# Changing a nanobody against a Pseudomonas DUF1652 domain-containing protein

Target sequence: MTLTTGDISRLFEIYMPAYACEASRMADGTVTLQFINKANRDVVTLPSLPTVQLSSAPAIKKLSKSLNEEFAVAIARRGVGA

Starting nanobody, numbered sequentially along the chain: DVQLVESGGGLVQPGGSLRLSCAASGFTFSTYGMGWFRQAPGKEREFIGAIDASGGLTYYADSEQGRFTISRDNSKNTLYLQMNSLRPEDTAVYYCAKGLFPNTISIRPYFYDYWGQGTLVTVSS

Computed backbone of the complex, before any changes:
């Protein structure tokens, strides 16, 4: 059973409310995600993710937790460098 | 130690072409997205384009409009920028940059953690 790209996007937006998410299915079956930071409009792209990481709400929640932490680190680097 | 070394810069006439290389070491090159940026004197670093870890996905700043092509050779740990139809306003120091996270690309410099020292491209008659 495979989640739709719409399901994937909605789940990421639930777990990462500071971001909009656009999911696109690639020809090889992997999914490319684009996250748009709602506060500053910056976009980050995660190309060609394997479907196992996106196969269920718990899998997406686990990835969302990691991404929230990583994006926070990246944004903190911007604040130091700015 | 992560190291990125750009090469291939130089003086070129308007309308000319130039190919830049970025030699990477100190990390698993094939797992990271890479970006090209440039900086003209007195200006902020400007995004040129990015390529994902496999080379299967590229995207470019709208201002470049098909003049530039990014590629990579993961067997040689090398990133490339082919620049065609060069104009005087392309004069800048060109930098390659390593994505902060595996297989992540962005137009924003803060998503890149290591940068080369740059190679100067001068477009002038």
């Amino acid at each position: 059973m495979t989640l739709t790209t719409g399901d994937i996007s909605r789940l990421f937006e639930i777990y990462m409310p500071a971001y909009a998410c656009e999911a696109s299915r690639m020809a090889d079956g992997t999914v490319t995600l684009q996250f748009i930071n709602k506060a500053n409009r910056d976009v980050v792209t995660l190309p060609s993710l394997p479907t196992v990481q996106l196969s269920s709400a718990p899998a997406i929640k686990k990835l969302s937790k990691s991404l929230n932490e990583e994006f926070a680190v990246a944004i903190a680097r911007r604040g130091v460098g700015a | 130690d992560v190291q990125l070394v750009e090469s291939g810069g130089g003086l070129v006439q308007p309308g000319g072409s130039l190919r830049l290389s970025c030699a990477a070491s100190g990390f698993t090159f094939s797992t990271y997205g890479m970006g090209w940026f440039r900086q003209a004197p007195g200006k902020e670093r400007e995004f040129i384009g990015a390529i994902d870890a496999s080379g299967g996905l590229t995207y470019y700043a709208d201002s470049e409009q098909g003049r530039f092509t990014i590629s990579r050779d993961n067997s040689k740990n090398t990133l490339y920028l082919q620049m065609n139809s060069l104009r005087p306003e392309d004069t800048a120091v060109y930098y390659c940059a390593k994505g902060l996270f595996p297989n992540t690309i962005s137009i924003r410099p803060y998503f890149y953690d290591y940068w080369g020292q740059g190679t100067l491209v001068t477009v002038s008659s």

All structures and binding effects here are computed rather than measured.

## Isoleucine 105 to glutamate, serine 106 to isoleucine

For binding, is this variant an upgrade or a downgrade? A predicted downgrade. In the binder's CDR3 loop, Ile105 pairs backbones with target Thr45, while Ser106 hydrogen-bonds to the backbone of target Val43. The variant cannot be placed reliably, perhaps because added charge or bulk disturbs the fit along this target strand.

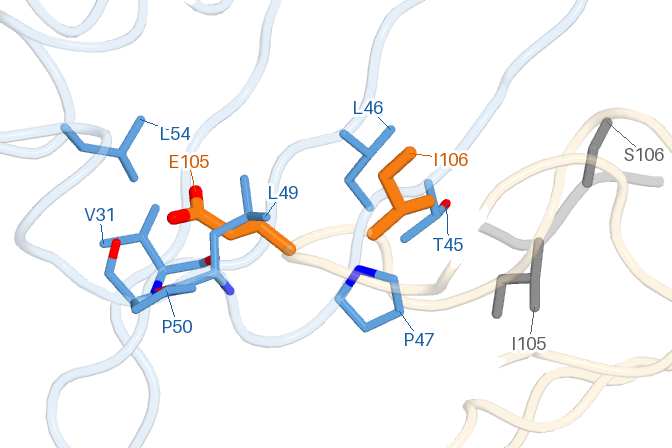
Isoleucine 105 to glutamate and serine 106 to isoleucine, overlaid on the parent's pose near target Thr45 (old side chains gray, new orange, target blue). Each close-up shows one of several predicted models, with close polar atoms joined by dashes; the description keeps to bonds found in a majority of the models.

## Serine 106 to tyrosine, isoleucine 107 to phenylalanine

Should this pair go into affinity maturation? No; it is predicted to undermine binding. The parent's Ser106 lies against target Val44, while its Ile107 only grazes target Val43. No dependable pose emerges. A ring may crowd position 106, though the two effects cannot be separated.

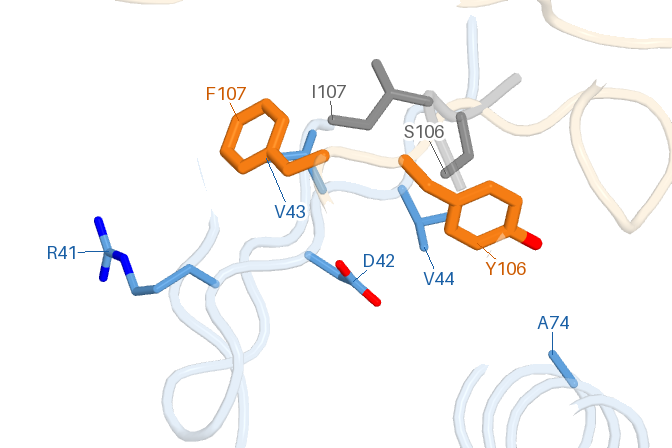
Serine 106 to tyrosine and isoleucine 107 to phenylalanine, near target Val43 and Val44.

## Asparagine 103 to leucine, isoleucine 105 to histidine

Does this variant gain or lose affinity? It loses predicted affinity, and its placement is uncertain. Binder Asn103 hydrogen-bonds to the backbone of target Pro47, which a leucine side chain cannot do. Histidine also brings a polar ring beside target Thr45, so either change could be responsible.

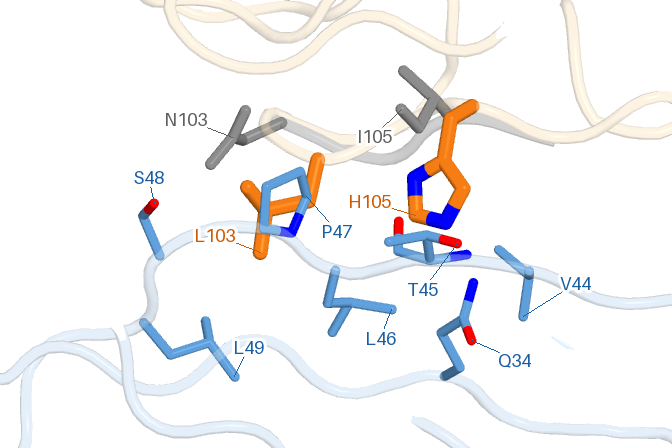
Asparagine 103 to leucine and isoleucine 105 to histidine, overlaid on the parent's pose near target Thr45 and Pro47.

## Threonine 104 to tyrosine, serine 106 to glycine

Suppose someone swaps these in: is that an upgrade? Yes, a predicted upgrade, and this variant becomes the parent. Binder Tyr104 keeps threonine's contact with target Leu46, reaches target Val44 and Phe71, and hydrogen-bonds to target Glu70.

Gly106 gives up serine's hydrogen bond, but neighboring Ile107 now pairs backbones with target Val43. Binder Tyr110 gains packing against target Arg77, while Ile105 loses its packing against target Thr45. The gain could reflect the larger ring, a loop resettled around glycine, or both.

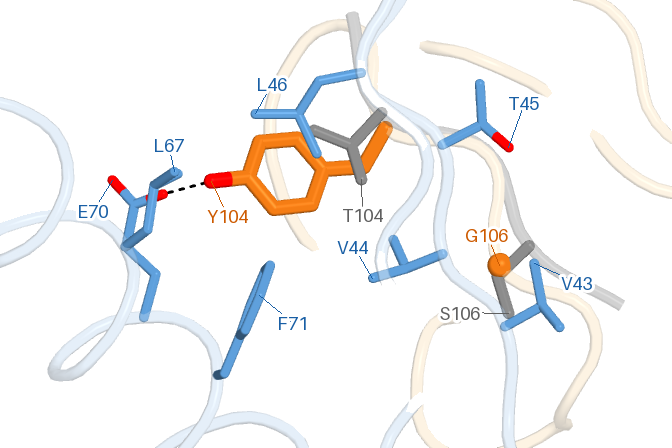
Threonine 104 to tyrosine and serine 106 to glycine, near target Val43, Leu46 and Glu70.

## Leucine 100 to tryptophan, tyrosine 112 to phenylalanine

Compared with the parent, has binding improved? No, predicted binding declines sharply, with no trustworthy pose. Binder Leu100 rests against Ala74 and Arg77 on the target helix, where tryptophan may be too large. Binder Tyr112 also reaches Arg77, through a hydrogen bond involving backbone, so its replacement may contribute.

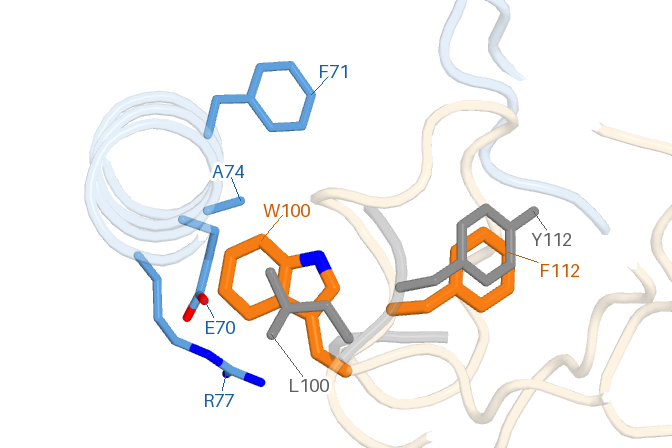
Leucine 100 to tryptophan and tyrosine 112 to phenylalanine, near target Ala74 and Arg77.

## Leucine 57 to arginine, isoleucine 105 to leucine

Will these changes let the binder engage more strongly? No, far less strongly in the prediction, which leaves the pose unresolved. Leu57, in CDR2, touches target Pro47, a nonpolar ring that may suit arginine poorly. Altered branching at binder position 105 could also unsettle its strand pairing.

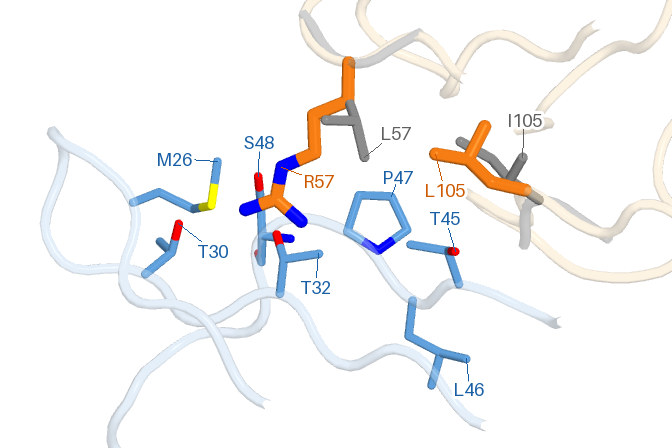
Leucine 57 to arginine and isoleucine 105 to leucine, overlaid on the parent's pose near target Thr45 and Pro47.

## Aspartate 52 to glutamate

Is the Glu52 variant an upgrade or a downgrade? A computed upgrade, and it is carried forward. This CDR2 residue still leans on target Pro47 and now hydrogen-bonds to target Ser48. The charge is unchanged, so the extra methylene probably helps by extending its reach.

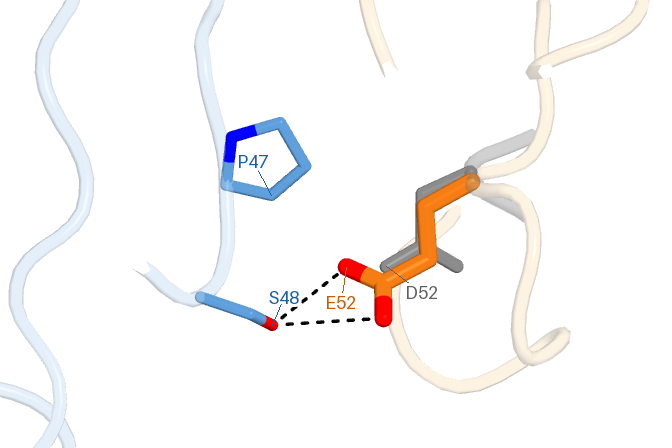
Aspartate 52 to glutamate, near target Pro47 and Ser48.

## Glutamate 52 to aspartate, isoleucine 105 to threonine

Do these changes belong in affinity maturation? No; modelled binding suffers badly, and no clear pose remains. Aspartate restores the shorter side chain that lacks the bond to target Ser48. Threonine keeps isoleucine's branching but is smaller and more polar, which may add a cost beside target Thr45.

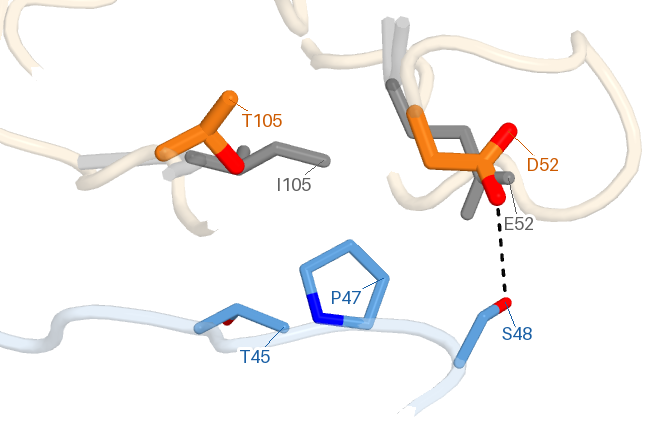
Glutamate 52 to aspartate and isoleucine 105 to threonine, near target Thr45 and Ser48.

## Tyrosine 104 to threonine, tyrosine 110 to lysine

Is affinity gained or lost here? Much of the predicted affinity is lost, along with a reliable pose. Binder Tyr110 hydrogen-bonds to target Asp42 and lies against the helix at Ala74, Ile75, Arg77 and Arg78. Lysine offers no ring and may be repelled by those arginines. Removing the binder's ring at 104 clouds the attribution.

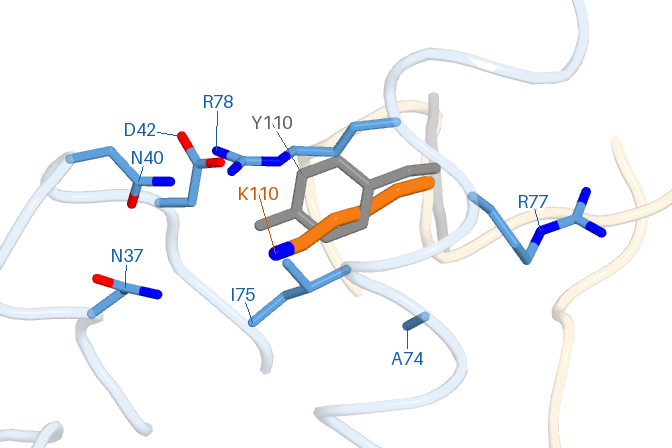
Tyrosine 110 to lysine, overlaid on the parent's pose near target Asp42, Arg77 and Arg78.

## Glutamate 52 to serine

Would swapping in Ser52 be an upgrade? No, a predicted downgrade. Serine still touches target Pro47 but misses Ser48, again suggesting that length helps. Binder Tyr104 also loses its packing against target Glu70.

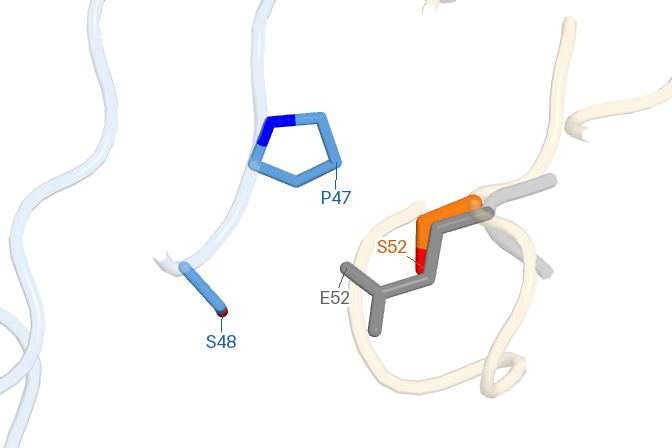
Glutamate 52 to serine, near target Pro47 and Ser48.

## Tyrosine 110 to alanine

Does the Ala110 version improve on the parent? No, computed binding falls steeply, and the binder cannot be placed with confidence. This change isolates Tyr110: a methyl group presumably cannot bridge target Asp42 and the helix as the ring and hydroxyl do.

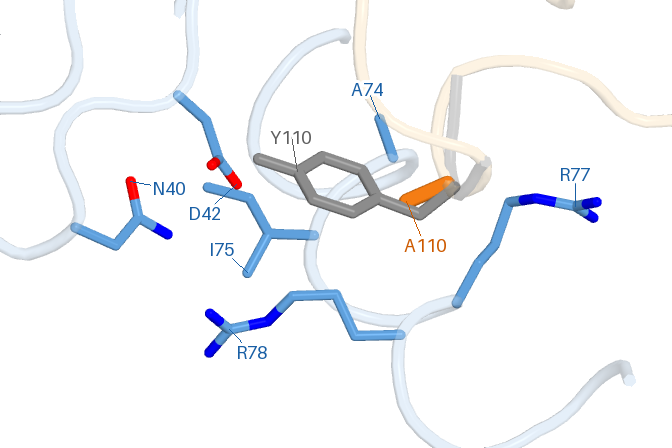
Tyrosine 110 to alanine, overlaid on the parent's pose near target Asp42 and Ile75.

## Tyrosine 104 to valine

Will Val104 make the binder hold more strongly? No, about as strongly by prediction, so the parent keeps tyrosine. Valine retains target Leu46 but gives up Val44, Glu70 and Phe71. Tyrosine's extra contacts apparently add little over a compact nonpolar side chain.

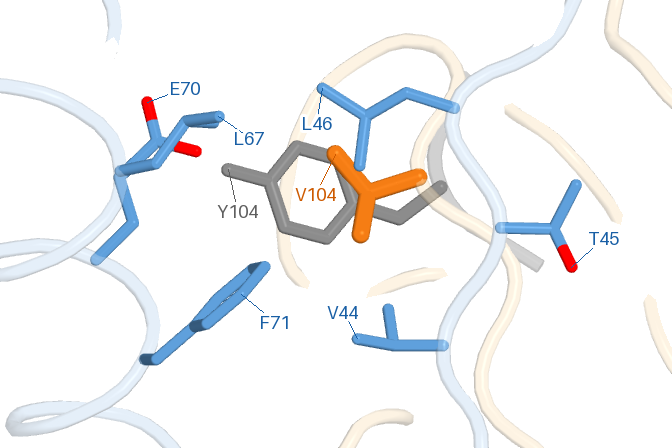
Tyrosine 104 to valine, near target Leu46, Glu70 and Phe71.

## Leucine 100 to glutamine, phenylalanine 101 to asparagine

Is this pair an upgrade or a downgrade? A large predicted downgrade, without a settled pose. Binder Leu100 covers target Ala74 and Arg77, while Phe101 covers target Glu70 and Val73. Polar amides are probably poor substitutes for this hydrophobic packing along the helix.

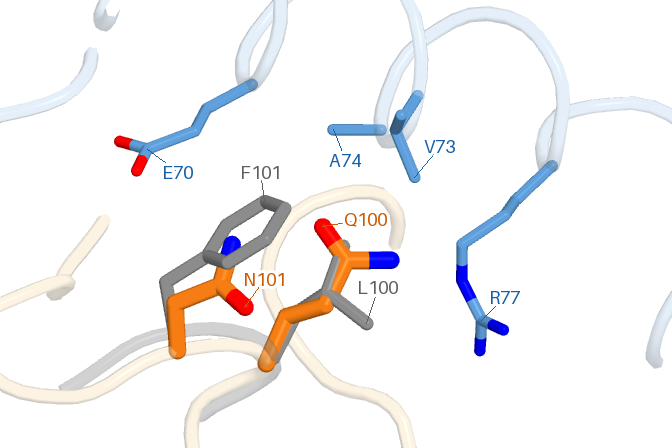
Leucine 100 to glutamine and phenylalanine 101 to asparagine, overlaid on the parent's pose near target Val73 and Ala74.

## Phenylalanine 101 to tyrosine, phenylalanine 111 to serine

Should affinity maturation include these changes? No; they are expected to weaken binding greatly, and the pose is uncertain. Binder Phe111 spans target Val44 and Ala74, between strand and helix. Serine may leave a hollow there, although the new hydroxyl at binder position 101 could also matter.

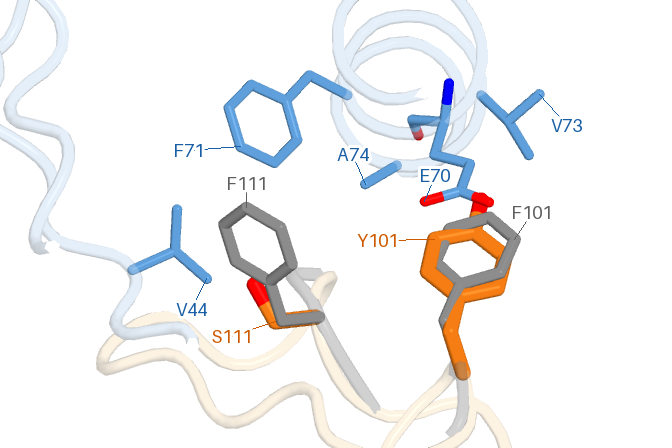
Phenylalanine 101 to tyrosine and phenylalanine 111 to serine, overlaid on the parent's pose near target Val44 and Val73.

## Phenylalanine 101 to tyrosine, asparagine 103 to tyrosine

Does affinity rise or fall with these tyrosines? Predicted affinity falls a long way, leaving no credible pose. A ring at 103 may crowd target Pro47 and forfeit asparagine's hydrogen bond. The effect of binder Tyr101 beside target Glu70 and Val73 again cannot be separated.

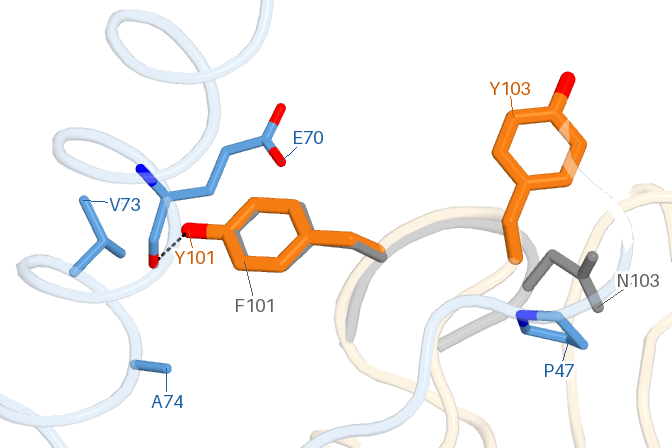
Phenylalanine 101 to tyrosine and asparagine 103 to tyrosine, near target Pro47 and Glu70.

## Arginine 108 to serine

Suppose Ser108 goes in: is that an upgrade? No, a severe computed downgrade, with the placement in doubt. Binder Arg108 forms a salt bridge with target Asp42. Serine is short and neutral, so losing that charge pair is the likely cause.

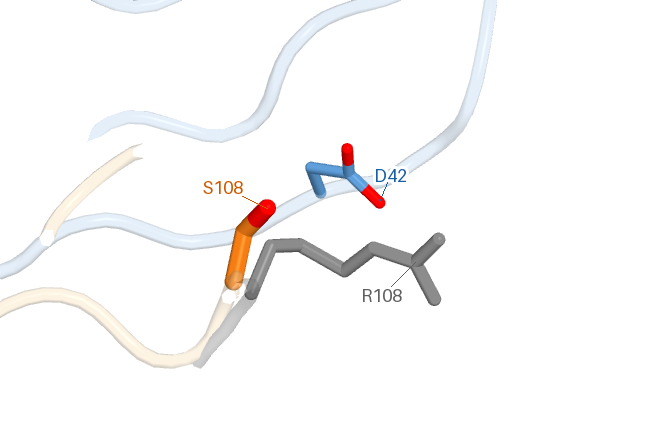
Arginine 108 to serine, overlaid on the parent's pose near target Asp42.

## Phenylalanine 101 to histidine, tyrosine 110 to asparagine

Does this version bind better than the parent? No, modelled binding is far poorer, and no firm pose appears. Both binder positions trade large rings on the target helix for smaller, more polar groups. The alanine result suggests that losing Tyr110 could be enough to explain this.

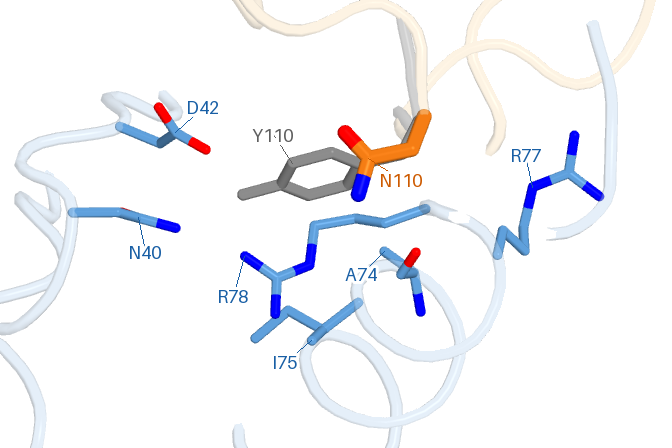
Tyrosine 110 to asparagine, overlaid on the parent's pose near target Asp42 and Ala74.

## Asparagine 103 to valine

Will Val103 strengthen the binder's grip? No, the predicted grip is much weaker and the pose unclear. Valine is close to asparagine in size, but its side chain cannot hydrogen-bond to the backbone of target Pro47. That loss, or a shift in loop shape, may explain the drop.

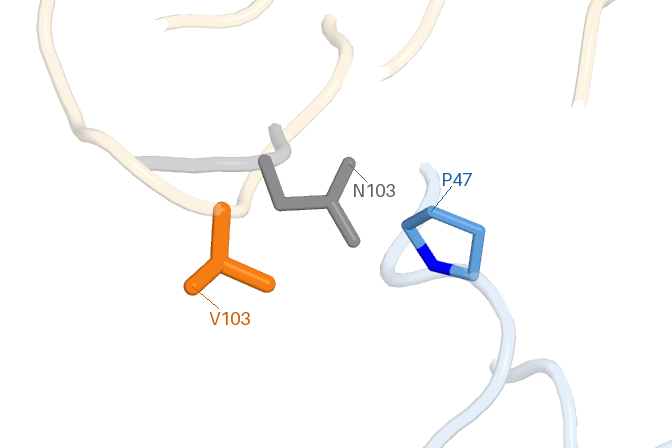
Asparagine 103 to valine, near target Pro47.

## Tyrosine 104 to valine, isoleucine 107 to phenylalanine

Is this combination an upgrade or a downgrade? A predicted upgrade, and both changes are kept. Binder Val104 holds only target Leu46, while Phe107 preserves isoleucine's backbone pairing and packing with target Val43. Binder Glu52 loses its bond to target Ser48.

Since Val104 alone makes little difference, Phe107 probably supplies the gain, at least alongside valine. The contacts do not show why. Its earlier poor showing may reflect the accompanying Tyr106 or the different parent.

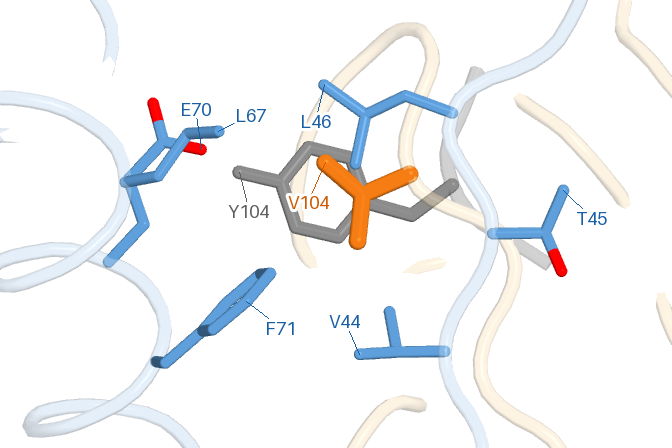
Tyrosine 104 to valine, near target Val44 and Leu46.

## What this target wants from a binder

The best design carries aspartate 52 to glutamate, threonine 104 to valine, serine 106 to glycine and isoleucine 107 to phenylalanine. It is predicted to bind far better than the start, with a confidently modelled interface.

Its sequence: DVQLVESGGGLVQPGGSLRLSCAASGFTFSTYGMGWFRQAPGKEREFIGAIEASGGLTYYADSEQGRFTISRDNSKNTLYLQMNSLRPEDTAVYYCAKGLFPNVIGFRPYFYDYWGQGTLVTVSS

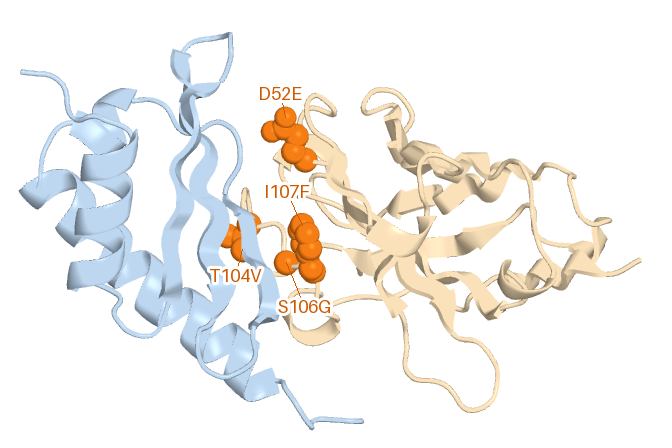
The final complex, with the target pale blue, the binder pale orange and side chains that differ from the start as orange spheres.

The predictions favor a CDR3 that pairs with the target's strand and covers its helix. Along the strand, binder Ile105 and Phe107 bond to the backbones of target Thr45 and Val43, with a small glycine between them. Valine suffices at 104 against target Leu46. On the helix side, the binder does best with hydrophobic Leu100, Phe101 and Phe111, though these are tested only in paired changes.

Single changes give the clearest evidence: the predictions favor aromatic Tyr110 and positive Arg108 around target Asp42, the amide of Asn103 beside target Pro47, and glutamate over shorter residues at 52. The final model keeps the packing of Glu52 and Asn103 without their hydrogen bonds, so shape may matter there too. The changes to avoid are those that remove these side chains and, less certainly, those that add bulk at 106, replace Ile105 or make the helix-facing residues more polar.